# Designing an antibody Fv against a Spo0A-like protein

This site on the Spo0A-like protein from Frisingicoccus posed a mixed chemical problem: its helices and adjoining loops presented acidic side chains, aromatic rings and exposed backbone close together. All structures and binding effects described here, however plausible, were computed rather than measured.

Target sequence: MMSTLELKIREILLQARISKAYKGYPFLEYAIYLVIENESRLCHIYNEVYVKVAEHFGVAPTAVEKNLRTLRDAFWQNSGYEYFKEQCGVILYNRPFPREIIEILAEQVEKEMRKEQQ

Starting Fv: VH: EVQLQQSGPELEKPGASVKISCMASGYTSTNDIINWVKQSNGKSLEWIGNINMDTDYPRYNQKFKDKATLTVDKSSSTAYMQLKSLTSEDSAVYYCARTVFIGIPLKVIEYWGQGTSVTVSS VL: DIVMTQSPATLSVTPGDRVSLSCRASQSIGNHLHWYQQKSHESPRLLIKYASESVIPSRFSGSGSGSDFTLSINSVEPEDVGVYYCQNDYTPPYTFGSGTKLEIK

Modelled complex:
Amino acid sequence: MMSTLELKIREILLQARISKAYKGYPFLEYAIYLVIENESRLCHIYNEVYVKVAEHFGVAPTAVEKNLRTLRDAFWQNSGYEYFKEQCGVILYNRPFPREIIEILAEQVEKEMRKEQQ
Amino acid sequence: EVQLQQSGPELEKPGASVKISCMASGYTSTNDIINWVKQSNGKSLEWIGNINMDTDYPRYNQKFKDKATLTVDKSSSTAYMQLKSLTSEDSAVYYCARTVFIGIPLKVIEYWGQGTSVTVSS
Amino acid sequence: DIVMTQSPATLSVTPGDRVSLSCRASQSIGNHLHWYQQKSHESPRLLIKYASESVIPSRFSGSGSGSDFTLSINSVEPEDVGVYYCQNDYTPPYTFGSGTKLEIK
């Protein structure tokens, strides 16, 4: 059974048109969870997010980074930035770093969860 | 249902090497992680490391980095642990155990093999 | 490495007793703590995941968070004889406690 947080993360990723077919999809889900758990992890993204994702899934940290970059490229090509503009109020002028995607989506998940609690 | 079947008991001399197998049967996912655990004196449990069956990526407890080598054979769904330069301190029961993913963020070691006894004679 | 300290090392009880086993982590691990039971000549068996989630509804319950955790057995039965281990799942290495041996008087 999926948690309310897990369901919200998946809902947000679907709305952003981020496909489950990418190897980076579960990495992004977990990265968003880690940032929601502790936002300060964004200050040390490699050691506090990518390494922890790698530990969780039993993969190399460089594989996490590579697959998140692939997902970032697909996001940019598939107009996921329209979701950020329209639903998150964030305008992206350049192709984002994966950290920026993680940050924006984590904030959106938290906003949506607070709104539903009201 | 998933079962882990380990190879049988080993009796070895100091300085030898041994390779223990752990065969998974039943359904296995594409992100299946096998852990190895040493049990000394019938009580002390130590996590040796784990390996992802899909990616072949091993991770080691630093204590065991120079003792154990973890490998996999995807075609037979079998994980291996090789112990080298055996001493009497390596005499123990060794378990393989599967990590179960129960949702984000949750995982836990749940399914255990039956154990493999390694005895290093003096 | 996170050190997991269990107490007591041995607990001798009478059937029907309610008992508590302690586990302390050397640093906060949130709720990333699991409990295992190992009966004589058997592999470890998962009892409690994430500090308090029972795998099977039973006489076993877990509590605690951060660095102090407790496994409670509501009414001990002879079949509960064995060794109980806590395990850190917060960060590798995923260390185990030294175990608490449960015996019947």

Numbering is sequential along each chain. Binder residues are marked VH or VL, and unmarked residues belong to the target. Each design was made from the best so far, called the parent.

## 1. VH 103 and 106

Relative to the parent, VH Gly103 to Ser with VH Leu106 to Arg made a better predicted binder. In CDR-H3, the serine hydrogen-bonded to Glu6, which glycine had only grazed. The arginine brought positive charge near that acid, though with little contact. VH Thr55 and VH Tyr57 also gained contacts with Gly58. Both swaps were kept, their separate contributions unknown.

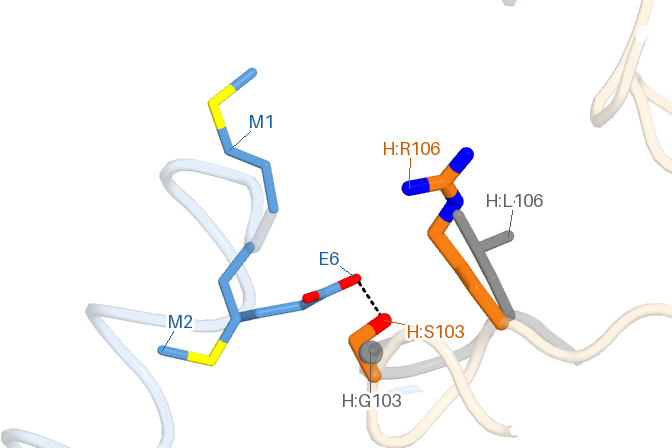
VH Gly103 to Ser and Leu106 to Arg near target Met1, Met2 and Glu6, with old side chains gray, new ones orange and the target blue. Here and below, any dashes link polar atoms that lie close in one sampled model; only those that persist from model to model count as bonds in the text.

## 2. VH 107

With VH Lys107 to Tyr in place, the design was predicted to underperform the parent by far. This CDR-H3 lysine had lain against His56, and with tyrosine the complex could not be modelled reliably. The spot probably needed a slender, flexible chain or its charge.

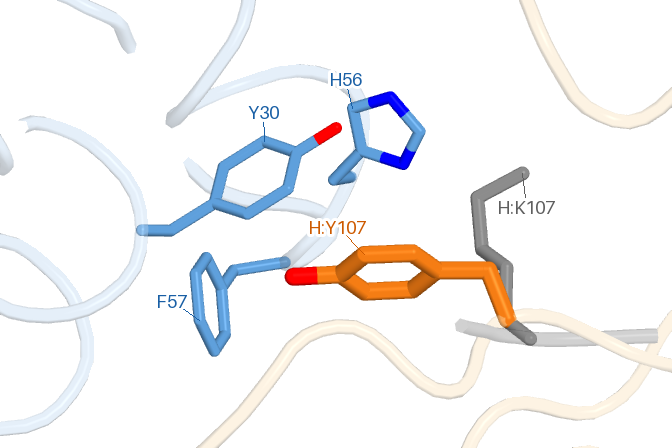
VH Lys107 to Tyr near target Tyr30, His56 and Phe57.

## 3. VH 52, 59 and 104

Together, VH Asn52 to Tyr, VH Arg59 to His and VH Ile104 to Arg were predicted to be highly detrimental to binding. The two CDR-H2 residues had hydrogen-bonded to backbone at Ala54, Phe57 and Gly58, while the isoleucine sat against Pro26, Glu29 and Tyr30. No dependable structure emerged to show which change mattered.

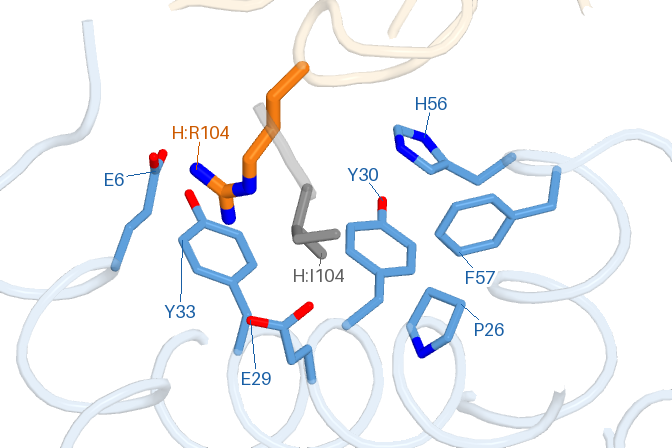
VH Ile104 to Arg, overlaid on the parent's pose, near target Pro26, Glu29 and Tyr30.

## 4. VH 31, 101 and 104

VH Asn31 to Met, VH Phe101 to Leu and VH Ile104 to Met made a poorer predicted binder. VH Met31 reached His56, but leucine lost most of the phenylalanine's packing on His56 and Phe57. VH Met104 shifted toward Glu6 and Tyr33, and the VH Ser103 hydrogen bond and VH Lys107 packing disappeared, suggesting that CDR-H3 had been unseated.

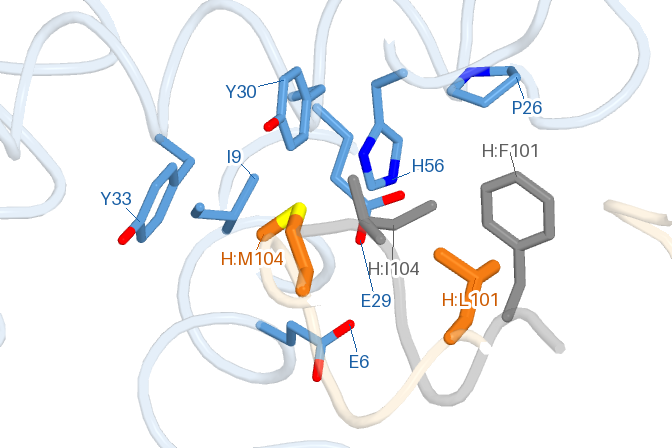
VH Phe101 to Leu and Ile104 to Met near target Glu6, Tyr33 and His56.

## 5. VH 31 and 107

With VH Asn31 to Phe and VH Lys107 to Tyr, the design fell far short of the parent in predicted binding. Its placement on the target was uncertain. The tyrosine alone had done the same in design 2, so little could be learned about the CDR-H1 phenylalanine.

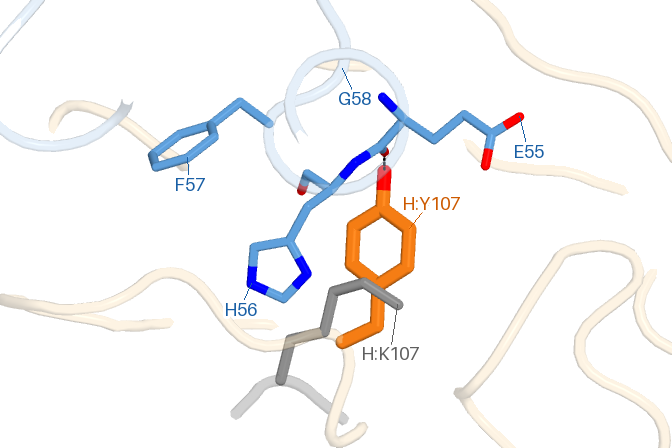
VH Lys107 to Tyr near target Glu55, His56 and Phe57.

## 6. VL 92

VL Pro92 to Leu was predicted to benefit binding. Both residues rested against Glu55 from CDR-L3, but with leucine, VH Arg59 gained packing on Ala54 and VH Lys107 a hydrogen bond to the His56 backbone. Removing proline's constraint may have let the neighbouring loops settle closer. This design became the parent.

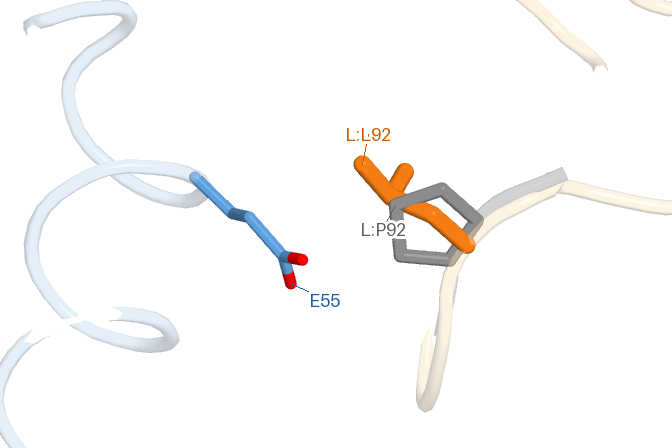
VL Pro92 to Leu beside target Glu55.

## 7. VH 57 and 103

VH Tyr57 to Arg with VH Ser103 to Arg made a much poorer predicted binder. The tyrosine had covered the Gly58–Ala60 loop, and the serine had bonded to Glu6. No reliable arrangement was found. Arginine may have suited neither that uncharged loop nor a position where small residues had fitted.

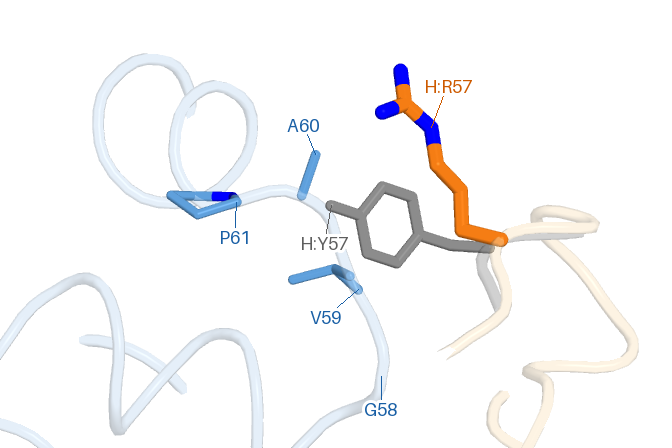
VH Tyr57 to Arg, overlaid on the parent's pose, near target Gly58, Val59 and Ala60.

## 8. VH 59 and 106, VL 92

With VH Arg59 to Glu, VH Arg106 to Leu and VL Leu92 to Gly, the design was predicted to underperform the parent badly. The glutamate gave up backbone hydrogen bonds to Ala54 and Val59 and put a like charge beside Glu55, while glycine lost most of the packing there. In this parent, VH Arg106 had formed a salt bridge with Glu6 and bonded to the Met1 backbone, and leucine could do neither. All three changes plausibly hurt.

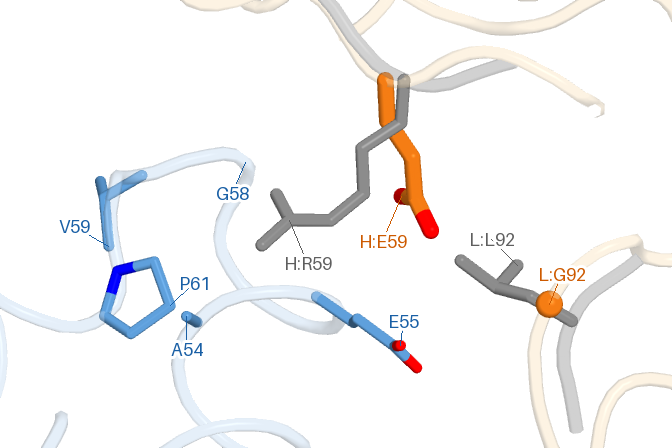
VH Arg59 to Glu and VL Leu92 to Gly near target Ala54, Glu55 and Val59.

## 9. VH 101

VH Phe101 to Tyr was predicted to be about neutral for binding. The ring stayed on His56 and Phe57, and its new hydrogen bond to the His56 backbone came as VH Lys107 lost its own. One bond apparently replaced another, and the parent was retained.

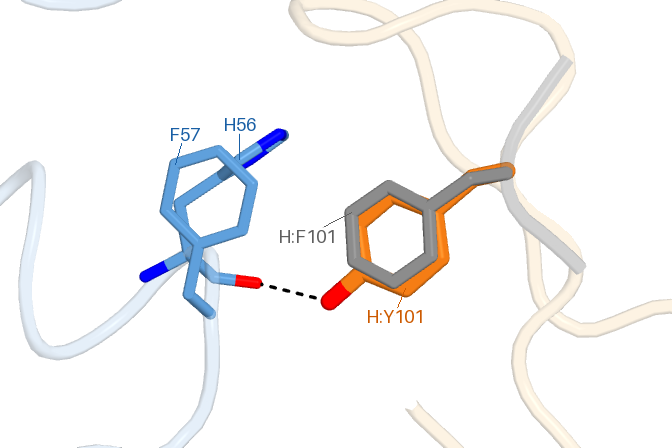
VH Phe101 to Tyr beside target His56 and Phe57.

## 10. VH 59 and 107, VL 90

VH Arg59 to Ile, VH Lys107 to Asn and VL Tyr90 to Lys made a poorer predicted binder. Isoleucine still touched Glu55 but lost the backbone hydrogen bonds, and the shorter asparagine scarcely reached His56. The new CDR-L3 lysine formed a salt bridge with Glu37, a gain possibly offset by nearby Arg41.

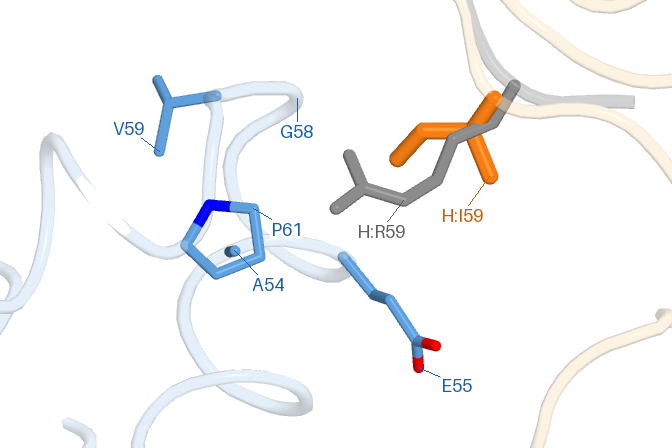
VH Arg59 to Ile near target Ala54, Glu55 and Val59.

## 11. VH 57, 104 and 106

With VH Tyr57 to Asp, VH Ile104 to Gln and VH Arg106 to Leu, the design trailed the parent by a wide predicted margin. Two packing residues became polar, and the salt-bridge partner of Glu6 was removed. The modelled complex was too uncertain to separate these effects.

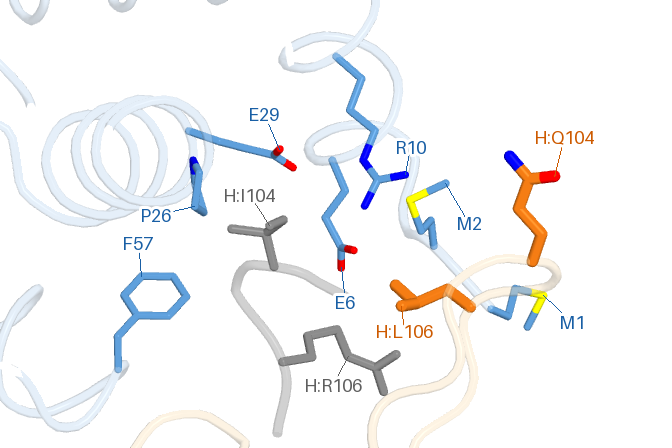
VH Ile104 to Gln and Arg106 to Leu, overlaid on the parent's pose, near target Glu6, Pro26 and Glu29.

## 12. VH 31, 52 and 59

Together, VH Asn31 to Tyr, VH Asn52 to Gly and VH Arg59 to Gln were predicted to be roughly neutral. Tyrosine packed against Pro26 and Phe57, where asparagine had made little contact. Glycine gave up the Phe57 backbone bond, and glutamine traded arginine's two backbone partners for one at Glu55. Gains and losses may have cancelled, and the parent stood.

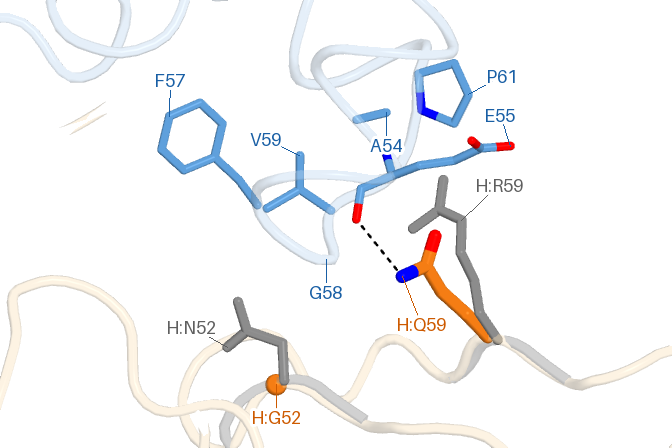
VH Asn52 to Gly and Arg59 to Gln near target Glu55, Phe57 and Gly58.

## 13. VH 103 and 106

VH Ser103 to Asp with VH Arg106 to His made a far poorer predicted binder. Both the hydrogen bond and the salt bridge to Glu6 vanished, and CDR-H2 lost its contacts with Gly58. Adding an acid while removing a positive charge probably made this loop a poor match for Glu6.

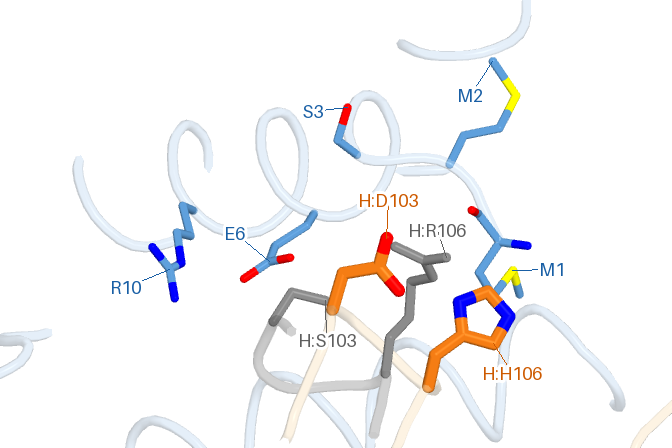
VH Ser103 to Asp and Arg106 to His near target Met1, Glu6 and Arg10.

## 14. VH 31 and 59, VL 91

With VH Asn31 to Phe, VH Arg59 to Tyr and VL Thr91 to Asn, the design was predicted to outperform the parent. Phenylalanine covered Pro26 and Phe57, as tyrosine had in design 12. VH Tyr59 lay across Ala54, Glu55 and Gly58, taking over the last from VH Tyr57, and kept a hydrogen bond to the Val59 backbone. The asparagine bonded to Lys52, where threonine had made no lasting contact. All three were carried forward, with credit undivided.

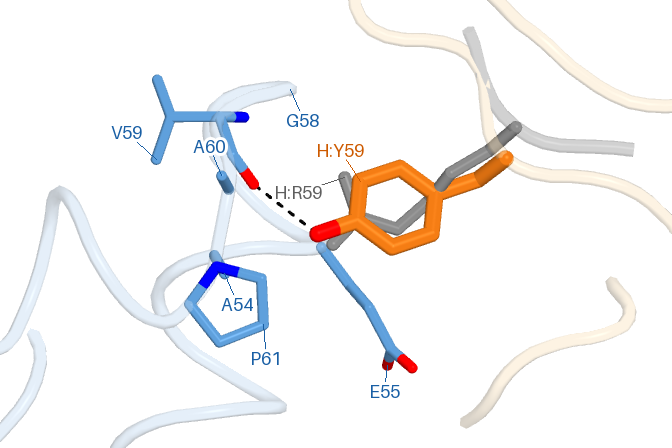
VH Arg59 to Tyr near target Ala54, Glu55, Gly58 and Val59.

## 15. VH 59 and 106

VH Tyr59 to Arg with VH Arg106 to His was predicted to be strongly detrimental. Arginine regained its earlier backbone bonds but did not cover Gly58. VH Arg106 had made only light contacts in this parent, and histidine lost those with Met1 and Glu6. VH Ile104 also moved its backbone bond from His56 to Glu6. These modest changes did not fully explain so large a drop.

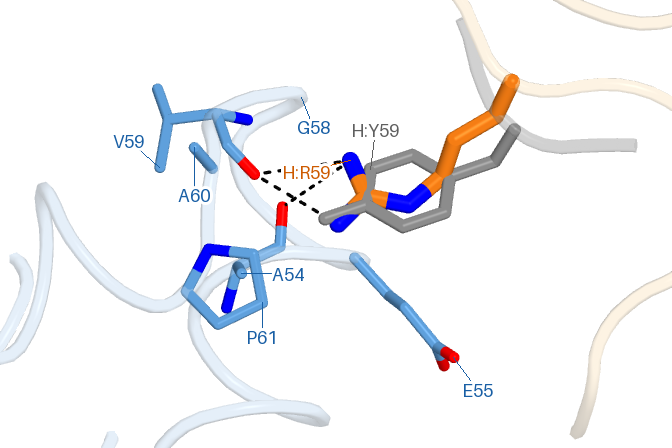
VH Tyr59 to Arg near target Ala54, Gly58 and Val59.

## 16. VH 59 and 107, VL 90

VH Tyr59 to His, VH Lys107 to Phe and VL Tyr90 to Leu made a much poorer predicted binder. Histidine lost the Ala54 packing and the Val59 bond, and leucine lost faint contacts with Glu37 and Arg41. Phenylalanine still touched His56 but could not bond to its backbone, and VH Phe101 slipped off Phe57, perhaps crowded by the new ring.

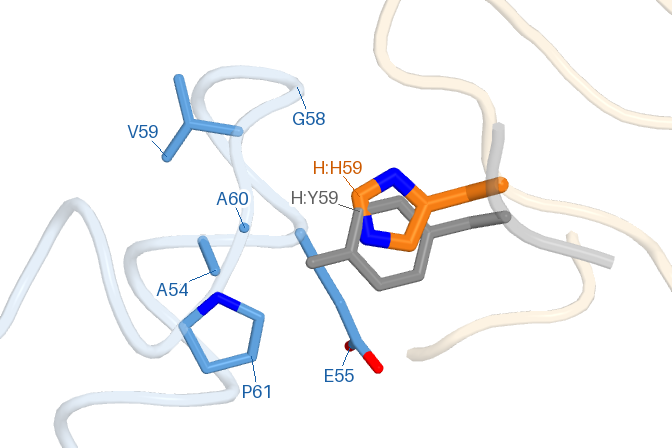
VH Tyr59 to His near target Glu55, Gly58 and Val59.

## The final design

Design 14 was the best overall, with a confidently modelled interface and far better predicted binding than the start. It carried VH Phe31, Ser103, Arg106 and Tyr59, with VL Asn91 and Leu92.

Final Fv: VH: EVQLQQSGPELEKPGASVKISCMASGYTSTFDIINWVKQSNGKSLEWIGNINMDTDYPYYNQKFKDKATLTVDKSSSTAYMQLKSLTSEDSAVYYCARTVFISIPRKVIEYWGQGTSVTVSS VL: DIVMTQSPATLSVTPGDRVSLSCRASQSIGNHLHWYQQKSHESPRLLIKYASESVIPSRFSGSGSGSDFTLSINSVEPEDVGVYYCQNDYNLPYTFGSGTKLEIK

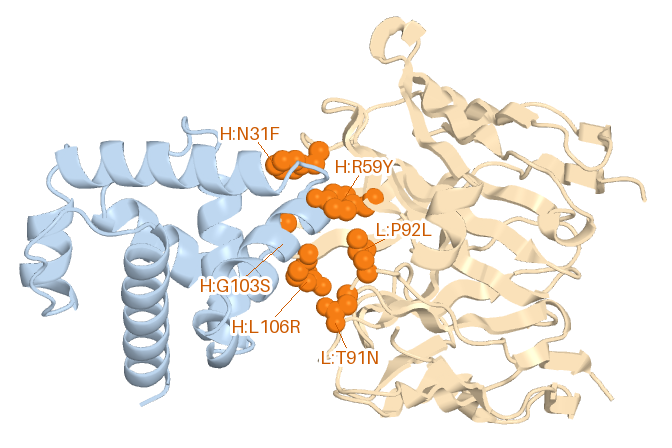
The final complex, with the target pale blue, the binder pale orange and side chains changed from the start as orange spheres.

## What the target wanted

The predictions favored covering the helix end and loop from Ala54 to Ala60 while hydrogen-bonding to its backbone. Aromatic rings at VH 31, 57, 59 and 101 supplied cover, with leucine at VL 92 against Glu55. VH Asn52, Thr55, Tyr59 and Lys107 supplied backbone bonds, and VL Asn91 reached Lys52. On the neighbouring helices, the preferred designs kept VH Ile104 against Pro26 and Glu29, and placed a small donor at VH 103 and arginine at VH 106 near Glu6.

The clearest thing to avoid was an aromatic ring at VH 107. Designs with acids facing Glu6 or Glu55, or with replacements for VH Tyr57, Ile104 or Arg106, also fared poorly in the predictions, though those swaps were only tested in combination.